# Swapping residues in an antibody against a DNA packaging protein

Target, a DNA packaging protein: MTTYLKITDGLKRSLGYLDEDTSLDEGLQKRMSSALIAAESYVQHAIGTDVKDFYISEENKPLYTLVCNALAASYVQNPVSITSGAVVTVDAVTNAVIGQLRGRYAKELEDQDGQDTESKSSDSEN

Starting antibody Fv, numbered sequentially along each chain: VH: QVQLVQSGAEVKKPGSSVKVSCKTSGGTFSTRNINWVRQAPGQGPEWMGRVKAKDGTANYAQKFQGRITITADKSTSTAYMELSSLTSEDTAIYYCARRDVFYPGGALGYWGQGTLVTVSS VL: QSVLTQPPSASGTPGQRVTISCSGSSSILEGTSINWYQHLPGTAPKLLMSSDDNRPSGVPARFSGSKSGTSASLAISGLRSEDEADYYCASRENKKVPWVFGGGTKLTVL

The predicted pose of the binder on its target:
């Protein structure tokens, strides 16, 4: 599983810290990083990983970043929700963003199928 | 409930052609891709090609290029696969399939029942 | 080019746990998800696992999937006689889109 985000990509700010804060406890930074990795894993598992650069594209990265930061912030503030292997208290806004990304992902899968090996197969010795 | 219903079994002579139909019921056809996969005795499944029902664009595996044609008819929600210049190596069960995009990864989750094509003299 | 390799056969007795492997190139196993199909003679293939470890609705919980590095696995716990079938792993090439399938594993329940 590929990770695309760092805690400086919005998670620190959503928890009330400046990105340049040099006084952050190392244990807290590790907890934020772990929460972000867990959030990215959850979201990518819920949507899929068969479309290259889907999560970092200009269209999708803002929504992906938003939902991952929201989940990671919840993980930092409510560690018990991580222990089930599933986010039990994912709010309606987070679910709506995941649903929107899943819809875009499904469309991309169908569109991507049209980029097949057709041109190579037409090479005949006619 | 999406179902893919295929035409019946066929017995063909070498050198001839076969055209297998695949009708979609219980779901959307016009925005989906219909894939064709075959399985010969003692072998794993082999992807042959697909057609976009949306615009009729088709893509074929290199092995079959030149003797396969896959089409879609939106008015009847039916896809067709025609394979020409048959040999005994084309004896197989032919399946149509489409993605089940409800689950992550979009695997081929809807399959027709299969059409046995036997090529013998 | 990219080929998914499975053992041609596997066996177990009722109640046992059986694991079927699927190996291939790093471009497939690290770059795409692996799907699993159960194929019973005379029927259409059935999607058994999607996206490495996602179990579709209606598939018994005794089926599980995993992927690590260059290998993927399907595990069947509490083996039953109705599990006797052919099992295929499948994926698509990350850059070329065509579906690729393993050669299949024939599972015999003794």
């Amino acid at each position: 599983m590929t990770t695309y985000l760092k805690i400086t990509d919005g998670l620190k700010r959503s928890l009330g810290y400046l990105d340049e804060d040099t006084s952050l406890d190392e244990g807290l930074q590790k907890r934020m990083s772990s929460a972000l990795i867990a959030a990215e894993s959850y979201v990518q598992h819920a949507i899929g990983t068969d479309v290259k650069d889907f999560y970092i594209s200009e269209e999708n990265k803002p929504l992906y970043t938003l939902v991952c930061n929201a989940l990671a912030a919840s993980y930092v503030q409510n560690p018990v929700s991580i222990t089930s292997g599933a986010v039990v208290t994912v709010d309606a806004v987070t679910n709506a963003v995941i649903g929107q990304l899943r819809g875009r992902y499904a469309k991309e899968l169908e569109d991507q199928d049209g980029q097949d090996t057709e041109s190579k197969s037409s090479d005949s010795e006619n | 409930q999406v179902q893919l219903v295929q035409s019946g079994a066929e017995v063909k002579k070498p050198g001839s052609s076969v055209k297998v139909s695949c009708k979609t019921s219980g779901g959307t056809f016009s925005t989906r891709n219909i894939n064709w996969v075959r399985q010969a005795p003692g072998q794993g499944p082999e992807w042959m090609g697909r057609v976009k029902a949306k615009d009729g664009t088709a893509n074929y595996a290199q092995k079959f290029q030149g003797r396969i044609t896959i089409t879609a008819d939106k008015s009847t929600s039916t896809a067709y696969m025609e394979l020409s210049s048959l040999t005994s190596e084309d004896t197989a069960i032919y399946y149509c399939a489409r993605r089940d995009v409800f689950y992550p990864g979009g695997a081929l989750g809807y399959w027709g029942q299969g059409t046995l094509v036997t090529v013998s003299s | 080019q990219s080929v998914l390799t499975q053992p041609p056969s596997a066996s177990g007795t009722p109640g046992q746990r059986v694991t079927i492997s699927c190996s291939g190139s790093s471009s497939i196993l690290e770059g795409t998800s692996i799907n699993w199909y159960q194929h019973l003679p005379g029927t259409a293939p059935k999607l058994l696992m999607s996206s490495d470890d996602n179990r579709p609705s209606g598939v018994p919980a005794r089926f599980s999937g995993s992927k690590s590095g260059t290998s993927a696995s399907l595990a069947i716990s509490g083996l039953r006689s109705e599990d006797e079938a052919d099992y295929y792993c499948a994926s698509r090439e990350n850059k070329k889109v065509p579906w690729v399938f393993g050669g299949g594993t024939k599972l015999t329940v003794l």

Every structure and effect described here comes from computer prediction, and none has been measured.

## 1. Heavy Gly106→Val

The predicted effect of heavy Gly106→Val, in CDR-H3, is unfavorable for binding. The glycine only grazes target Leu109, and with valine the antibody cannot be placed reliably. A branched side chain may crowd this spot or restrict the loop's backbone. The starting design remains the parent sequence, the best so far and the base for the next swap.

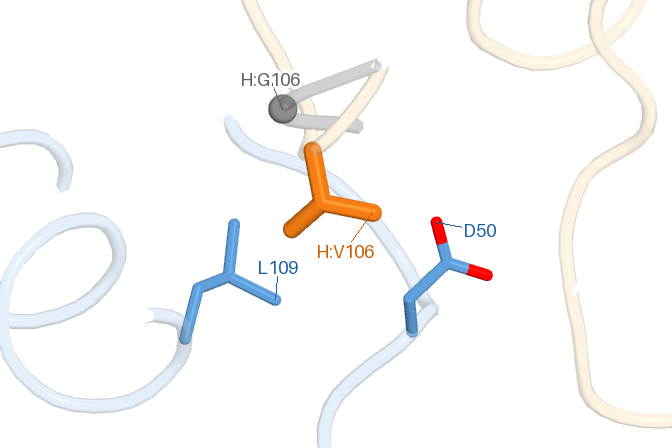
Heavy Gly106→Val is overlaid on the parent pose near target Asp50 and Leu109, with the old residue gray, the new one orange and target residues blue. Each close-up shows one of several predicted models, with close polar atoms joined by dashes; the discussion ignores those that don't recur across predictions.

## 2. Heavy Thr31→Gly

The heavy Thr31→Gly swap in CDR-H1 enhances predicted affinity for the target. Threonine and glycine both merely brush target Glu110, so the contacts do not explain the gain. This variant becomes the parent sequence.

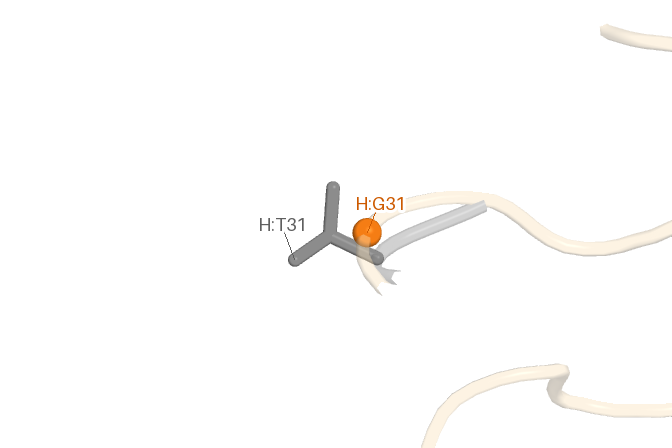
Heavy Thr31→Gly is shown with the old binder overlaid on the new pose and no target residue close enough to draw.

## 3. Heavy Gly105→Asn

With heavy Gly105→Asn in CDR-H3, binding is expected to decrease relative to the parent sequence. The glycine's backbone hydrogen-bonds to the backbone of target Ile47, whereas the variant has no dependable bound structure. Such a close approach of two main chains may leave little room for a side chain. Glycine stays.

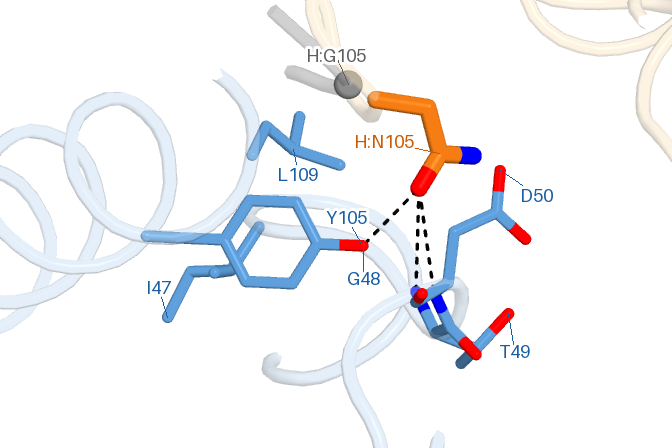
Heavy Gly105→Asn appears beside target Ile47 through Asp50, Tyr105 and Leu109.

## 4. Heavy Pro104→Tyr

For heavy Pro104→Tyr, also in CDR-H3, the predicted outcome is a large loss of affinity. Proline rests against target Ala46, but the tyrosine variant's placement is uncertain. Proline's compact ring restrains the backbone, so the swap plausibly loosens the loop while adding bulk against a target helix. It is discarded.

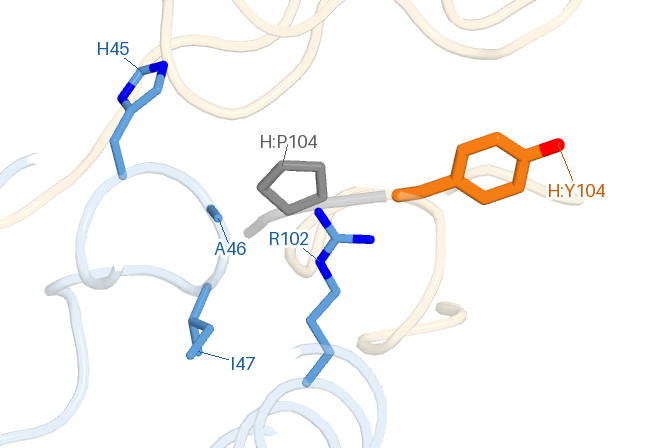
Heavy Pro104→Tyr is overlaid on the parent pose near target His45, Ala46, Ile47 and Arg102.

## 5. Light Pro98→Tyr

Light Pro98→Tyr, in CDR-L3, has a strongly unfavorable computed effect on binding. This proline lies against target Asp113, and no convincing complex emerges with tyrosine. The aromatic ring may be too large, or the loop may depend on proline for its shape. The parent sequence is unchanged.

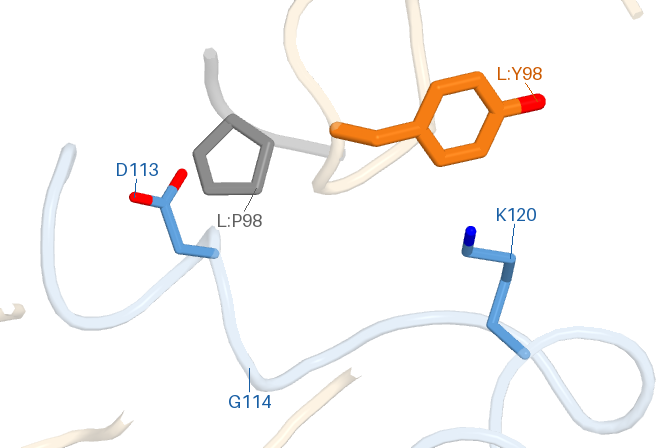
Light Pro98→Tyr appears with target Asp113, Gly114 and Lys120.

## 6. Heavy Arg99→Asn, light Asp53→Asn and light Lys95→Ser

Together, heavy Arg99→Asn, light Asp53→Asn and light Lys95→Ser sharply reduce predicted affinity. In the parent sequence, heavy Arg99 of CDR-H3 leans on target Leu109 and Glu110 and forms a salt bridge with target Asp113. Light Asp53 of CDR-L2 hydrogen-bonds to target His45. Light Lys95 of CDR-L3 meets target Gln112 and shares a backbone hydrogen bond with target Gly114.

The variant's structure is too uncertain to assign new contacts. Removing two long, positive side chains from an acidic stretch of the target is a plausible cause, but no single swap can be blamed. None is kept.

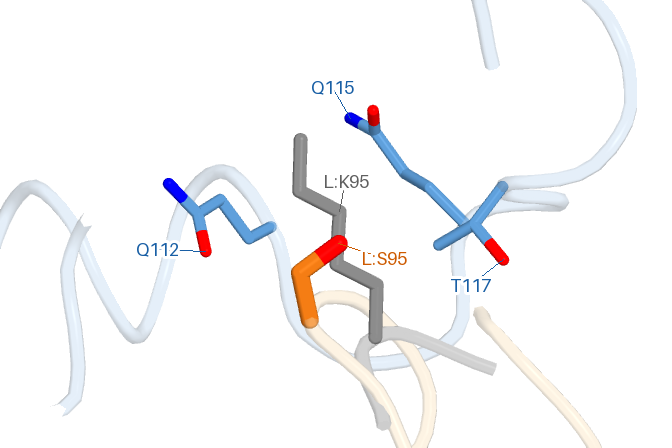
Light Lys95→Ser is overlaid on the parent pose near target Gln112, Gln115 and Thr117.

## 7. Heavy Gly105→Glu

Once heavy Gly105→Glu is made, binding is expected to fall far below that of the parent sequence. As with asparagine, no reliable pose shows whether the backbone bond to target Ile47 survives. Both results suggest that this CDR-H3 position needs glycine's small size or flexibility, and repulsion from nearby target Asp50 may add to glutamate's penalty. Glycine again stays.

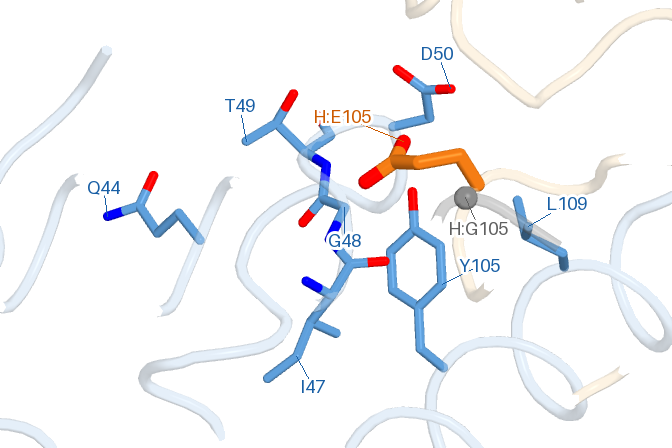
Heavy Gly105→Glu is overlaid on the parent pose near target Gln44, Ile47 through Asp50, Tyr105 and Leu109.

## 8. Light Arg92→Lys

The prediction for light Arg92→Lys, in CDR-L3, is a large loss of affinity. Arginine touches target Leu109, hydrogen-bonds to target Gln112 and pairs with the charge of target Asp113. The lysine variant cannot be positioned with confidence. Positive charge alone seems insufficient: arginine's flat guanidinium group can bridge partners that lysine's single amine may not reach together. Arginine is retained.

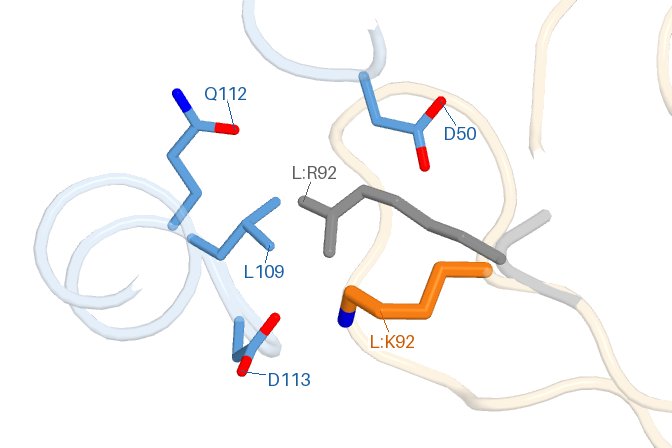
Light Arg92→Lys is overlaid on the parent pose near target Asp50, Leu109, Gln112 and Asp113.

## 9. Heavy Asn33→Tyr

The modelled effect of heavy Asn33→Tyr, in CDR-H1, is highly unfavorable for binding. Asparagine fits against target Glu110 and hydrogen-bonds to its backbone, while tyrosine yields no trustworthy arrangement. A short amide probably suits a gap that a long aromatic side chain overfills. The swap is dropped.

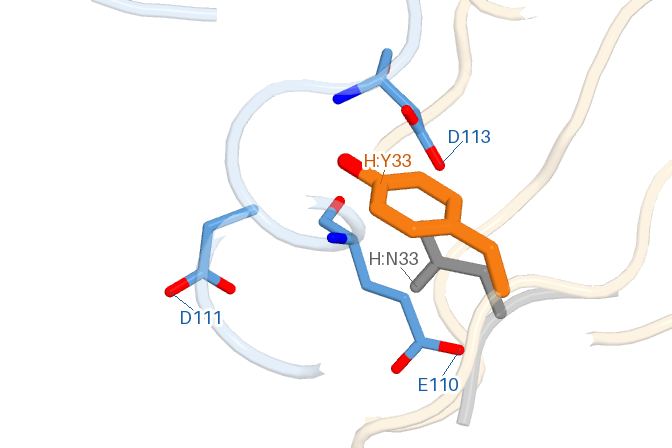
Heavy Asn33→Tyr is overlaid on the parent pose near target Glu110, Asp111 and Asp113.

## 10. Light Asp52→Tyr

The light Asp52→Tyr swap in CDR-L2 is predicted to enhance affinity. Aspartate has no lasting contact with the target, whereas tyrosine settles against target His45, whose ring is a natural partner for an aromatic side chain.

Elsewhere, heavy Arg50 gains hydrogen bonds to the backbone of target Glu110 and Asp111, and light Thr32 meets target Gly48. The benefit may therefore combine local packing with a better overall fit. Tyrosine joins the parent sequence.

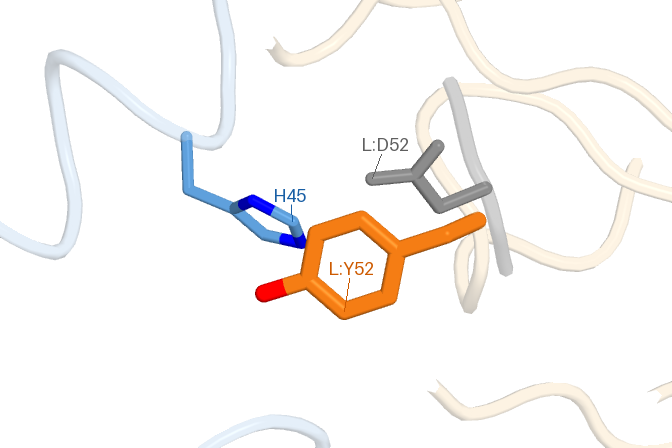
Light Asp52→Tyr appears beside target His45.

## 11. Light Pro98→Ser

With light Pro98→Ser, binding is expected to decrease steeply relative to the parent sequence. Proline's contact with target Asp113 again gives way to an uncertain complex. Since small serine and large tyrosine both fare badly, bulk alone is an unlikely explanation. CDR-L3 more probably needs proline's ring and backbone restraint, and proline remains.

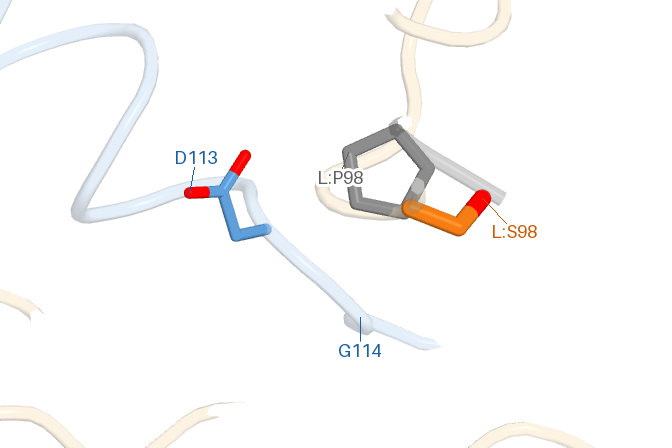
Light Pro98→Ser is overlaid on the parent pose near target Asp113 and Gly114.

## 12. Heavy Val101→Pro, light Lys95→Arg and light Lys96→Arg

For heavy Val101→Pro with light Lys95→Arg and light Lys96→Arg, the predicted outcome is a gain of affinity. In CDR-H3, proline skims target Arg102 and Ala106 as valine does, and now also target Gly103. In CDR-L3, light position 96 remains peripheral, brushing target Gly114 and Gln115 and trading a faint contact with target Thr117 for one with Asp116.

Light Arg95 keeps lysine's packing against target Gln112 and Thr117 and its backbone bond to target Gly114. It adds packing against target Asp116 and hydrogen bonds to that residue's backbone and to target Gln115. Light Ser51 also gains a hydrogen bond to target His45.

Arginine's extra hydrogen-bond donors may suit this polar target loop, although no swap is tested alone. All three are carried forward.

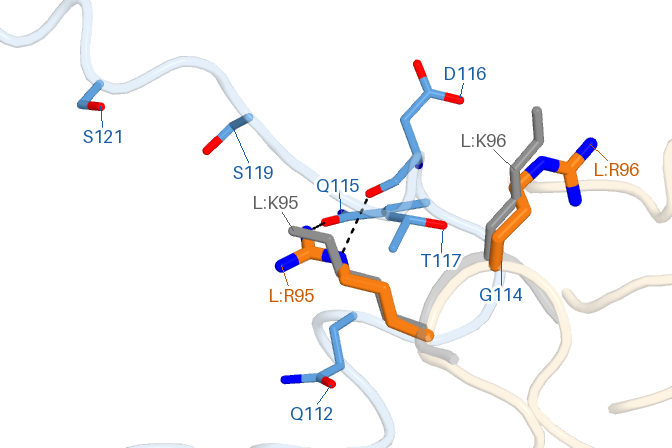
Light Lys95→Arg and Lys96→Arg appear with target Gln112 and Gly114 through Thr117.

## 13. Heavy Pro101→Tyr, heavy Tyr103→Ala and light Ile28→Lys

The combined effect of heavy Pro101→Tyr, heavy Tyr103→Ala and light Ile28→Lys is computed to be favorable for binding. Where proline only skims the helix, heavy Tyr101 lies along target Gly103, Ala106, Lys107 and Glu110. It also makes a backbone hydrogen bond with target Gly103 and a hydrogen bond to target Glu110.

Heavy position 103 hardly reaches target Arg102 with either side chain, and light position 28, in CDR-L1, has no stable target contact before or after. Heavy Asn33 gains a backbone hydrogen bond to target Glu110 and heavy Pro104 gains packing against target Arg102, while heavy Arg32 loses its salt bridge to target Glu110.

Small glycine and alanine residues on the helix plausibly leave room for an aromatic ring, but the credit belongs to the swaps as a group. All enter the parent sequence.

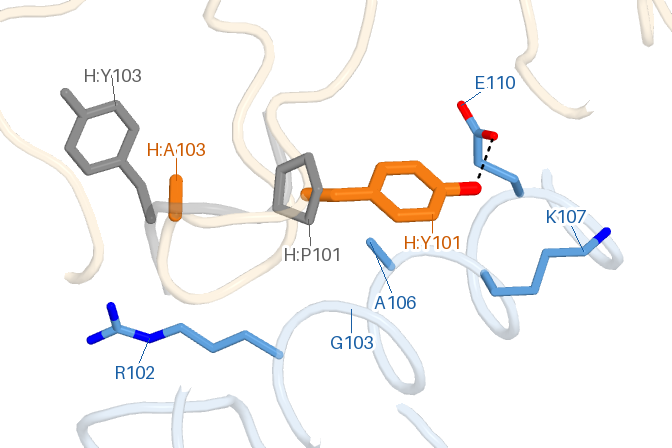
Heavy Pro101→Tyr and Tyr103→Ala appear with target Arg102, Gly103, Ala106, Lys107 and Glu110.

## 14. Heavy Lys52→Tyr, light Tyr52→Thr and light Arg92→Ser

Heavy Lys52→Tyr, light Tyr52→Thr and light Arg92→Ser together greatly reduce predicted affinity. In CDR-H2, the new tyrosine contacts target Glu110, Asp111 and Gly114, but replaces lysine's salt bridge to target Asp111 with a hydrogen bond. Neither light-chain replacement holds a steady contact: Thr52 gives up target His45, and Ser92 gives up target Asp50, Leu109 and Gln112.

The antibody also shifts. Heavy Arg32 now touches target Glu110, heavy Asn33 trades packing for a hydrogen bond to that residue, and heavy Arg50 gains a salt bridge to target Asp113. Heavy Trp47 and Asn59 lose contact with target Gly114. Variants 8 and 10 make the light-chain swaps likely contributors, though their shares cannot be separated. None of the three is kept.

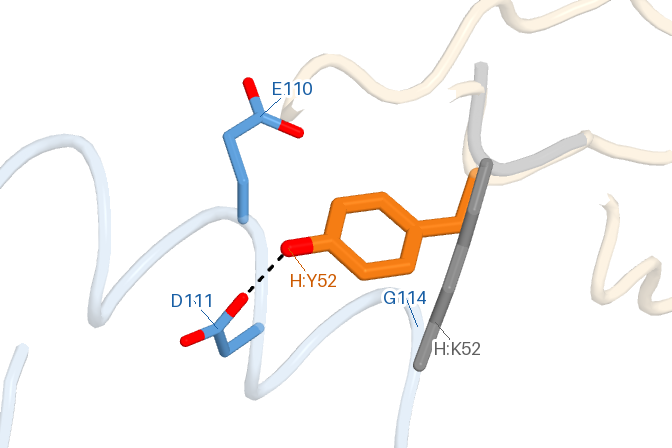
Heavy Lys52→Tyr is shown near target Glu110, Asp111 and Gly114, with the old binder overlaid on the new pose.

## The resulting design

Variant 13 is the overall best, with a confidently modelled interface and far better predicted binding than the start. It carries heavy Thr31→Gly, Val101→Tyr and Tyr103→Ala, plus light Ile28→Lys, Asp52→Tyr, Lys95→Arg and Lys96→Arg.

Final sequence: VH: QVQLVQSGAEVKKPGSSVKVSCKTSGGTFSGRNINWVRQAPGQGPEWMGRVKAKDGTANYAQKFQGRITITADKSTSTAYMELSSLTSEDTAIYYCARRDYFAPGGALGYWGQGTLVTVSS VL: QSVLTQPPSASGTPGQRVTISCSGSSSKLEGTSINWYQHLPGTAPKLLMSSYDNRPSGVPARFSGSKSGTSASLAISGLRSEDEADYYCASRENRRVPWVFGGGTKLTVL

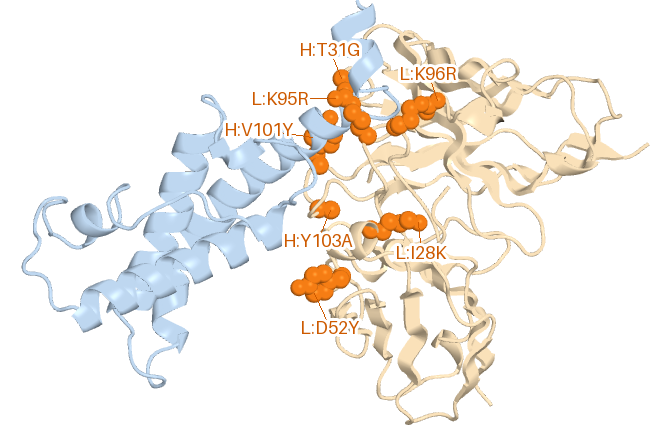
The whole final complex shows the target in pale blue, the antibody in pale orange and side chains that differ from the start as orange spheres.

## What this target wants

The predictions favor long, positive side chains along the acidic, polar stretch from target Leu109 to Thr117: arginine at heavy 50 and 99 and light 92 and 95, and lysine at heavy 52. Only light 92 is tested alone, and there even lysine falls short.

They also favor tyrosine where a loosely engaged position faces a helix. Light Tyr52 covers target His45, supported by hydrogen bonds from light Ser51 and Asp53. Heavy Tyr101, introduced alongside other swaps, spans target Gly103 to Glu110.

Finally, they favor keeping compact and loop-shaping residues: heavy Asn33, Pro104, Gly105 and Gly106, and light Pro98. The swaps to avoid are those that add bulk at these sites, replace these prolines or shorten the arginines that reach several target residues at once.